# A minibinder on a strand edge and an aromatic loop

A phenylalanine in a surface loop marks this site on a bacterial pyruvate/ketoisovalerate oxidoreductase catalytic domain-containing protein. The starting 69-residue minibinder rested against it and paired with a nearby target strand. All structures and binding effects here were computed, and none was observed experimentally.

Target: MKQIMFSGIGGQGVILAANILANSAVHNGNYAAQSQAYGSESRGTTTRAEVIIADQFVDFPHVEKADYFLVMAEGGMKKFKDKTDENTVVIYDGSVFEPEENIGSKMINIEATKLSLNNFDRPLFANIIMLGALVEKSKLFDSKILKDIIKEKFQNKALDKNLKAIEIGRNSI

Starting binder: MTREEVIREVARIIKENPGGELDVEAMREVLKDQDFELELRDDGRVIRVRYRDEGRIKEVTWYRPAPPR

Predicted complex (target, then binder):
Amino acid sequence: MKQIMFSGIGGQGVILAANILANSAVHNGNYAAQSQAYGSESRGTTTRAEVIIADQFVDFPHVEKADYFLVMAEGGMKKFKDKTDENTVVIYDGSVFEPEENIGSKMINIEATKLSLNNFDRPLFANIIMLGALVEKSKLFDSKILKDIIKEKFQNKALDKNLKAIEIGRNSI
Amino acid sequence: MTREEVIREVARIIKENPGGELDVEAMREVLKDQDFELELRDDGRVIRVRYRDEGRIKEVTWYRPAPPR
Repeated sequence: MKQIMFSGIGGQGVILAANILANSAVHNGNYAAQSQAYGSESRGTTTRAEVIIADQFVDFPHVEKADYFLVMAEGGMKKFKDKTDENTVVIYDGSVFEPEENIGSKMINIEATKLSLNNFDRPLFANIIMLGALVEKSKLFDSKILKDIIKEKFQNKALDKNLKAIEIGRNSI
Repeated sequence: MTREEVIREVARIIKENPGGELDVEAMREVLKDQDFELELRDDGRVIRVRYRDEGRIKEVTWYRPAPPR
């Protein structure tokens, strides 16, 4: 069983990235469950998503201790540190924030927002860049499966950009 | 029932037939009067519940893989 935590703020596409991961796991023949929560605060609220991937049915669809924690904004790092331990691999967007403390986990900086701006002139693809890095690091499944799900969700220029974003993320880790 | 107890009970109903027919009526009975919305997609291979908890909107989705072949 693998437990993956995603965090960011509204507009960063955290929930979409988690959904793509869960669907990729199912496409690979795994059981998966996903949970997500929205803040009740009006703006700048922390968004989170949790994905559990297993060889058997997932009874409880929440992360207890993350194997991987994908962090796109500072607030989630502090808020969800109790979901991490020394075995957690944290992948964070260092172009958005610098962690205030080492939480005892392995910390990997992927400047996904900067990479998205440099390659596409927009920050929009940072979530997919982070997802590509996560899949490459975790070896949860072959990246071809991830690309197959991208082909189902996007068309035309958006498809091409998201496929490129996957490769940028894979090459950054 | 707590939110967690409701979620675990729905998961238990799904688990009883992991590749077979879902007991949708049992799931609706568990969710009755619990302020949960149930959504089923892809012939019951995607089971989603949405609910409010402490002023937040929360959503849980279980995915069942396609049968082997």

The binder's first helix lay across target F57, D59, F60 and P61. Its third strand made backbone hydrogen bonds with target A32, Q34, Q36 and Y38. Each variant was made from the template, the best design up to that point, and compared with it.

## P18L

P18L in the binder strengthened predicted binding. In the loop after the first helix, proline had only grazed target Y31, whereas leucine packed against both Y31 and F57. Its longer, nonpolar side chain probably suited these aromatic rings. This variant became the template.

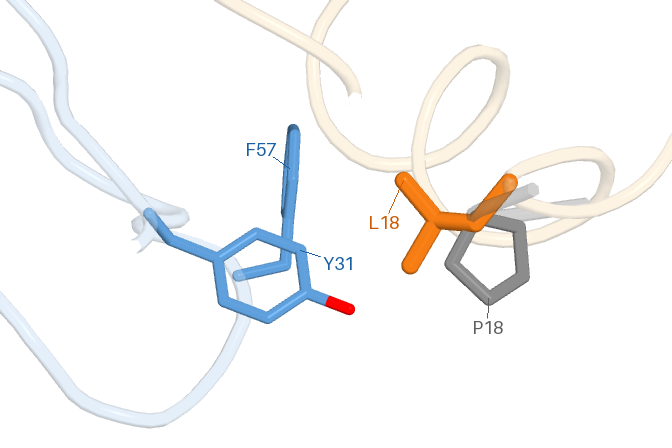
P18L beside target Y31 and F57, with the old side chain gray, the new one orange and target residues blue. Only one of the repeated predictions is pictured each time, with dashes for its possible hydrogen bonds; the text goes by what most predictions agree on, which may be fewer bonds.

## I47V/R56L/K58N/Y63K

Judged against the template, I47V/R56L/K58N/Y63K improved modeled binding. On the third strand, binder R56 and K58 had sat near target K79 and R48, respectively, so neutral replacements plausibly relieved repulsion. L56 also packed on target Y38, while N58 made little contact. Binder K63 kept the tyrosine's hydrogen bonds to target N19 and Q34 and added N23, though it left A22. Position 47 had no lasting contact, and binder L18 lost target Y31. All four mutations were carried forward, their separate contributions unresolved.

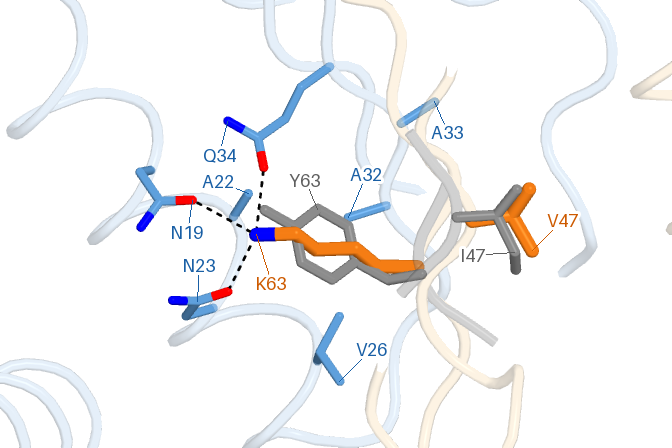
Y63K and I47V, shown with target N19, A22, N23, V26, A32, A33 and Q34.

## D43E

D43E was modeled next and appeared to impair binding severely. Neither acid at this loop position held a target contact. Yet binder E4, I7 and R8 lost their packing on target F60 and P61, and binder D23 met target D59, forming a backbone hydrogen bond but bringing like charges together. This suggested a shifted pose, though the contacts did not reveal its cause.

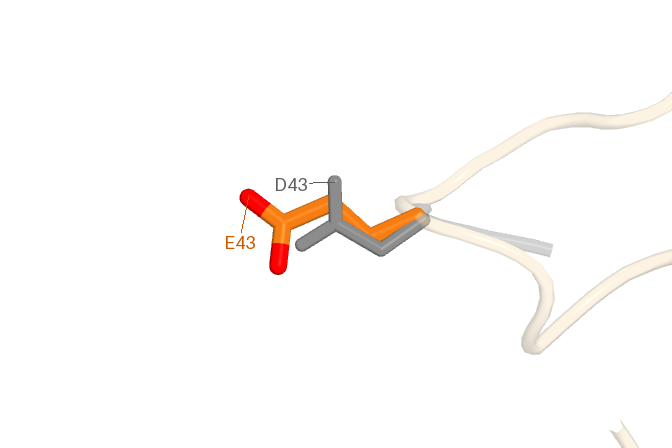
D43E, with no target residue near enough to draw.

## E4D/A11G/L18I/I57H

When E4D/A11G/L18I/I57H was introduced, predicted binding held about steady. Binder D4 still packed on target F60, H57 kept the backbone bond and packing with Y38, and I18 reached Y31 as well as F57. Glycine at helix position 11 gave up most of alanine's contact with target F57 and D59, and binder K15 lost its salt bridge to D59. Gains and losses may have canceled, and the template was retained.

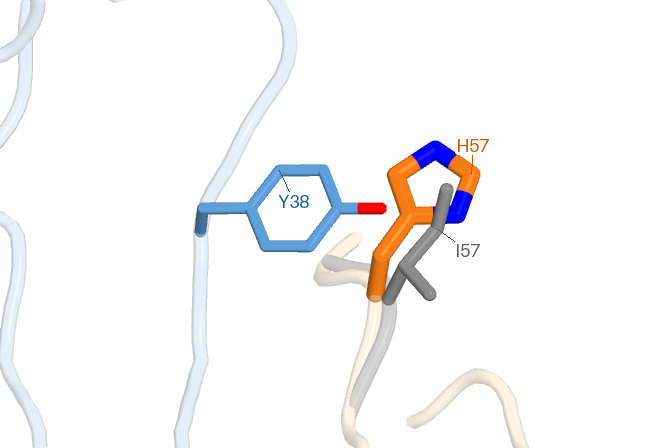
I57H beside target Y38.

## E4W/R50Y/N58L/T61I

After E4W/R50Y/N58L/T61I, the binder showed a large loss in predicted affinity. Binder W4 and L58 both reached target H62, and I61 added packing on Q34, while Y50 on the second strand had no stable contact. Meanwhile, binder A11 lost target F57 and D59, and binder I57 stopped packing on Y38. The added bulk may have unsettled existing contacts.

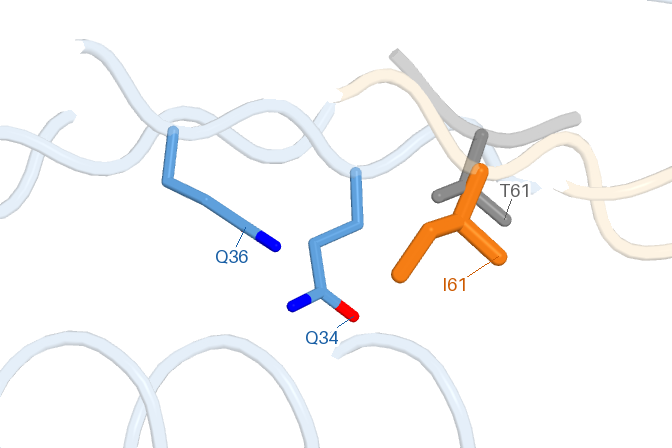
T61I beside target Q34 and Q36.

## N17S/R48E/I57L/K63Y

With N17S/R48E/I57L/K63Y, affinity was expected to fall. Binder positions 17 and 48 lay off the interface, and L57 engaged target Y38 as isoleucine had. The restored Y63 regained target A22 but lost the hydrogen bond to N23. Behind it, binder R64 left target Y31, and P65 left G29 and N30. Tyrosine may have seated this loop less well, although it was not tested alone.

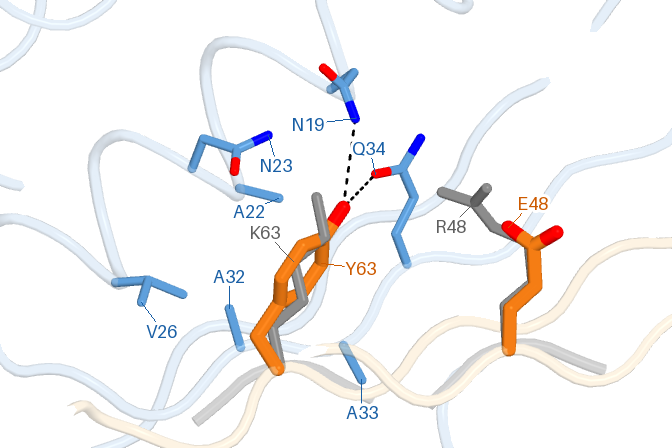
K63Y and R48E, shown with target N19, A22, N23, V26, A32, A33 and Q34.

## I57T

I57T in the binder left predicted binding essentially unchanged. Threonine preserved both the backbone hydrogen bond and the packing with target Y38. Like isoleucine, it is β-branched and suits a strand, so a fully nonpolar side chain seemed unnecessary here. The template kept isoleucine.

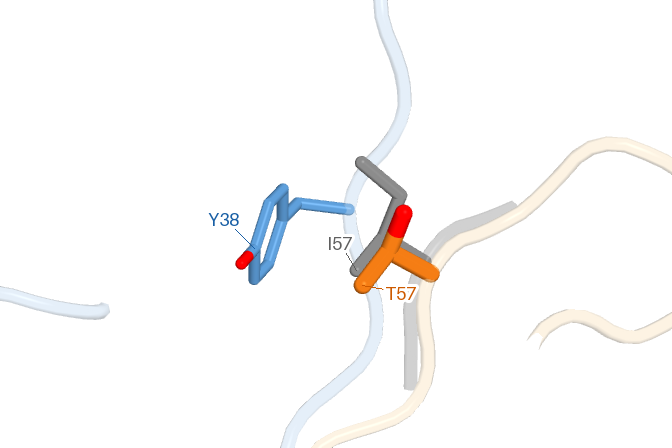
I57T beside target Y38.

## E4P/A11P/L56F/P65K

Relative to the template, E4P/A11P/L56F/P65K greatly diminished computed binding. Proline lacks the amide hydrogen needed for helical bonding and may have distorted the first helix. Binder P11 kept alanine's contacts, but positions 4 and 8 both lost target F60, and W62 lost its hydrogen bond to the V58 backbone. Binder F56 added packing on target G39. K65 hydrogen-bonded to the target G29 backbone but gave up proline's packing on G29 and N30.

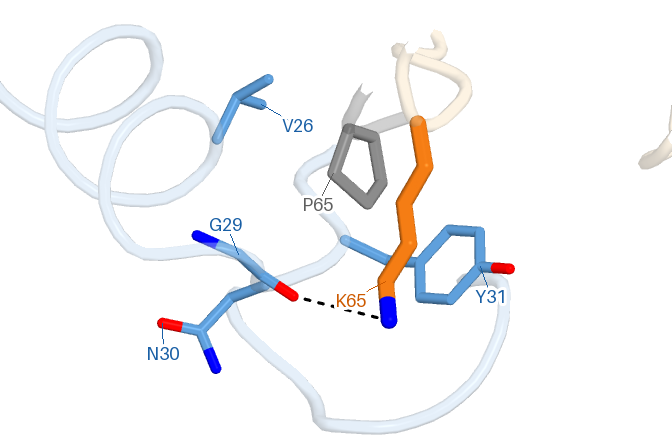
P65K among target V26, G29, N30 and Y31.

## A11P/I14L/L18E/R64L

The model of A11P/I14L/L18E/R64L indicated badly impaired binding. Binder P11 and L14 kept their predecessors' contacts, and L64 added target F57. Binder E18, however, traded packing on F57 for packing and a hydrogen bond with Y31. Binder W62 also lost F57, E4 lost F60, and the K15 salt bridge broke. A mid-helix proline and a charge beside the aromatic patch were both plausible causes.

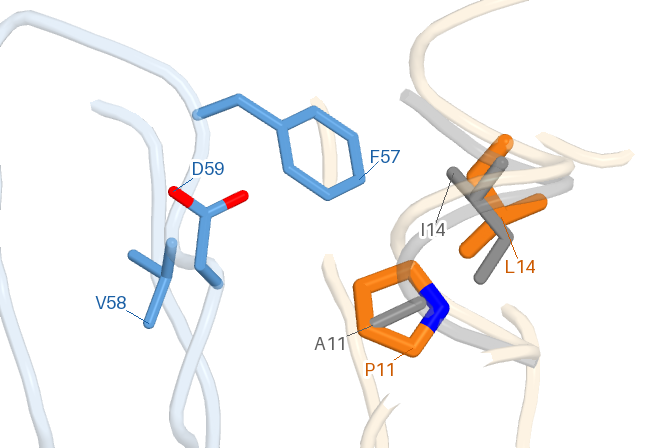
A11P and I14L beside target F57, V58 and D59.

## R45V

When R45V entered the template, predicted binding declined sharply. This loop position had no stable target contact with either side chain. As with D43E, the binder's helix lost target F60 and P61, and binder D23 met target D59. The loop may help set the binder's shape, but the contacts offered no direct explanation.

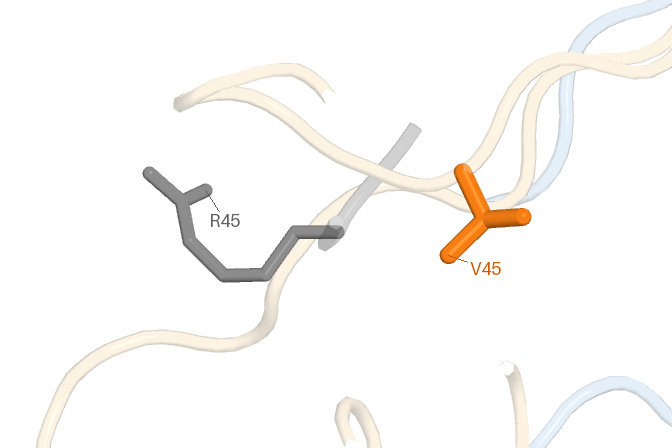
R45V, with the old binder laid onto the new pose and no target residue near enough to draw.

## E4D/G55L/L56M/N58G

Following E4D/G55L/L56M/N58G, the binder showed a loss in modeled affinity. Binder D4 kept target F60, and L55 gained a backbone hydrogen bond with S40. But binder M56 packed on target A37 instead of Y38, and E59 lost its hydrogen bond and packing with Y38. Weaker coverage of that tyrosine, or a strand loosened by G58, could have been responsible.

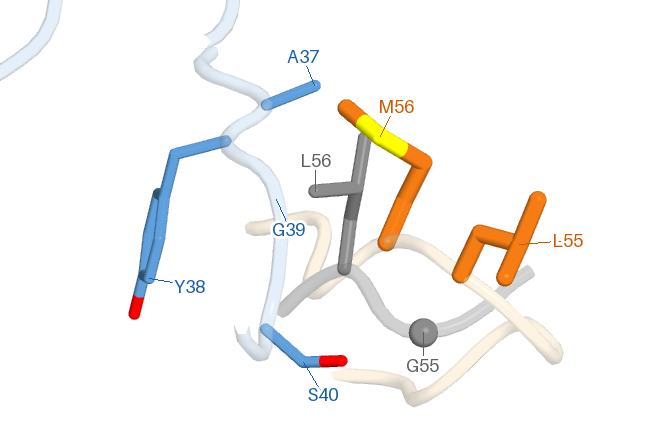
L56M and G55L beside target A37, Y38, G39 and S40.

## I7V/L18I/L56R/K63Y

For a binder carrying I7V/L18I/L56R/K63Y, affinity was predicted to drop. Binder V7 packed on target F60 instead of P61, I18 added Y31, and R56 hydrogen-bonded to the A37 and T46 backbones. The K15 salt bridge was lost. As in the earlier K63Y variant, the hydrogen bond to target N23 disappeared, binder R64 left Y31, and P65 left G29. This recurrence hinted that lysine suited position 63 better.

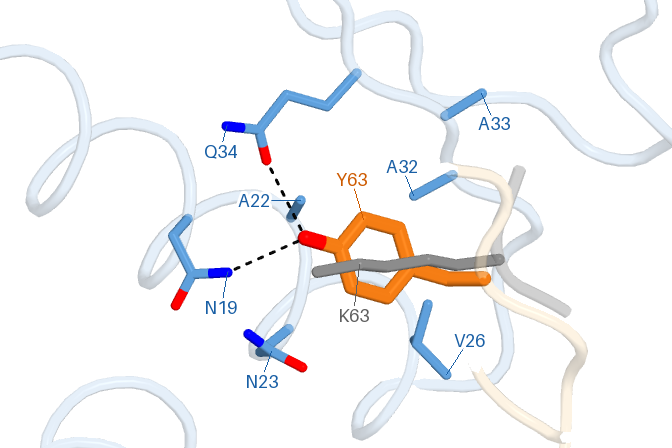
K63Y among target N19, A22, N23, V26, A32, A33 and Q34.

## E4D/R48Q/I57T/P67H

E4D/R48Q/I57T/P67H in the binder strengthened predicted binding. Binder D4 and T57 kept the existing contacts with target F60 and Y38, Q48 stayed off the interface, and H67 only brushed G29. The clearest change was at the binder's terminal R69, which packed on target N28 and G29 and made a backbone hydrogen bond with G29. Replacing P67 may have freed the tail to settle there, though no variant isolated this. All four mutations joined the template.

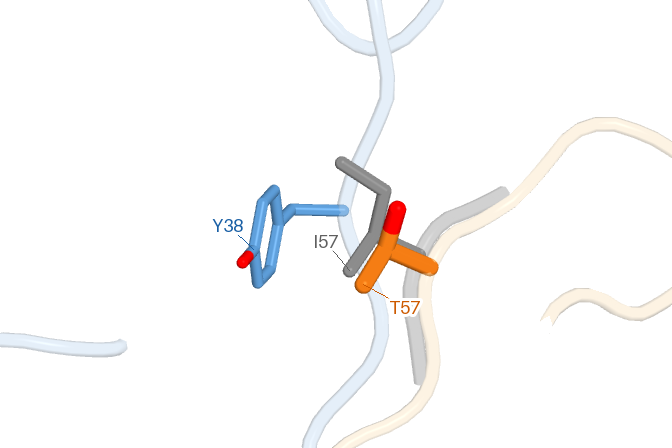
I57T beside target Y38.

## T57V/E59K/K63L/P65A

Against the new template, T57V/E59K/K63L/P65A markedly reduced computed binding. The strand pairing survived, and binder V57 still packed on target Y38. However, binder K59 lost glutamate's side-chain hydrogen bonds to target Q36 and Y38, and nonpolar L63 could not supply those to N23 and Q34. Binder A65 lost nearly all of proline's packing. Any of these losses could have contributed.

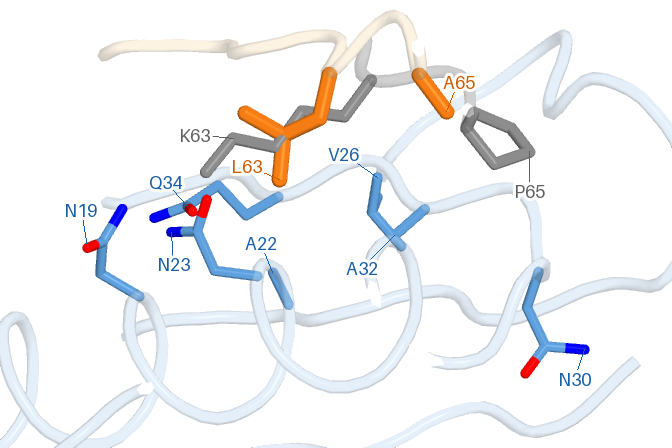
K63L and P65A with target N19, A22, N23, V26, N30, A32 and Q34.

## P65A

Modeled alone, P65A appeared to impair binding severely. Binder P65 had nestled against target V26, G29, N30 and Y31, while alanine only skimmed V26 and Y31. Binder K63 also stopped packing on target A32, R64 left Y31, and R69 lost its backbone bond to G29. The proline ring probably both filled this spot and held the tail in place.

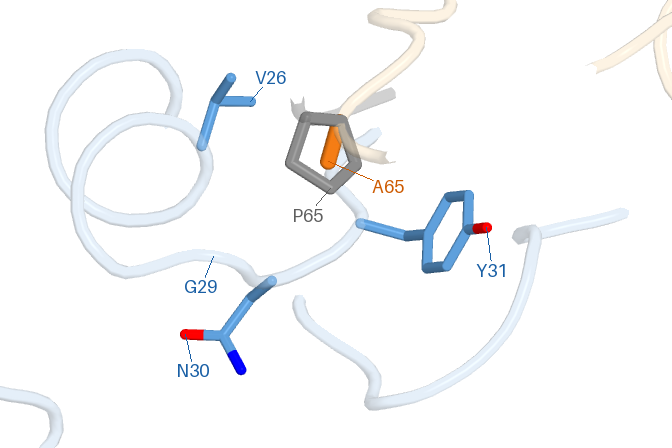
P65A among target V26, G29, N30 and Y31.

## E59N/T61Y/P65Q/H67N

When E59N/T61Y/P65Q/H67N was introduced, predicted binding declined steeply. The shorter binder N59 lost the side-chain hydrogen bonds to target Q36 and Y38, although Y61 added packing on Q34 and Q36. Binder Q65 and N67 made only glancing contacts around target V26, and K63 lost its hydrogen bond to Q34. Given the P65A result, removing the proline probably accounted for part of the decline.

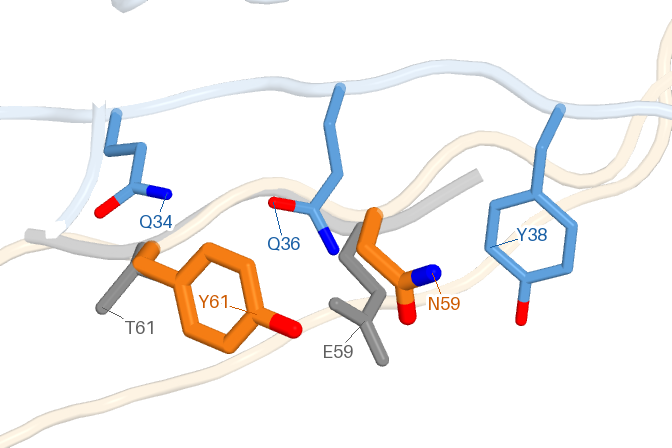
E59N and T61Y beside target Q34, Q36 and Y38.

## The resulting design

The best design was E4D/P18L/I47V/R48Q/R56L/I57T/K58N/Y63K/P67H. Its predicted binding was far better than the starting binder's, and its interface was modeled with confidence.

Final binder: MTRDEVIREVARIIKENLGGELDVEAMREVLKDQDFELELRDDGRVVQVRYRDEGLTNEVTWKRPAHPR

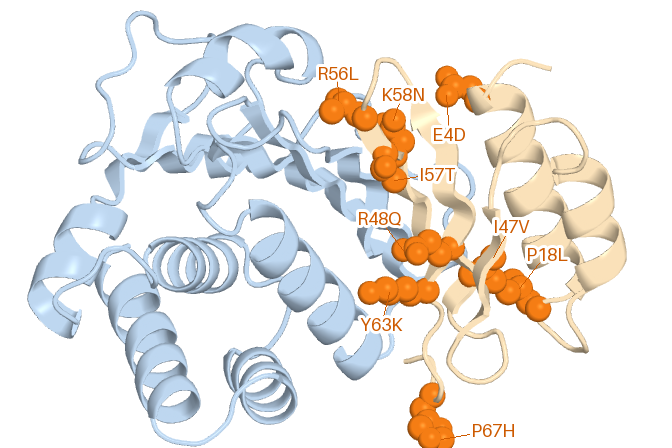
The final complex, with the target pale blue, the binder pale orange and side chains that differ from the start shown as orange spheres.

## What the target wanted

The predictions favored nonpolar cover for target F57, supplied by binder A11, I14, L18 and W62. Binder D4, I7, R8 and V60 covered the neighboring F60 and P61, and K15 provided a positive charge for target D59.

Along the strand, they favored backbone pairing through binder positions 57, 59, 61 and 63. Position 57 accepted isoleucine or threonine, with leucine at 56 packing on target Y38. The best design had long polar side chains at E59, reaching target Q36 and Y38, and K63, reaching N23 and Q34. Proline at 65, against target V26 and G29 to Y31, had the clearest individual support, and R69 extended the interface to target N28.

The predictions disfavored replacing P65 and making D43E or R45V, even though the latter two lay off the interface. On evidence from combined mutations only, they also argued against prolines in the first helix, extra bulk at position 61, and positive charges at 56 and 58 near target K79 and R48.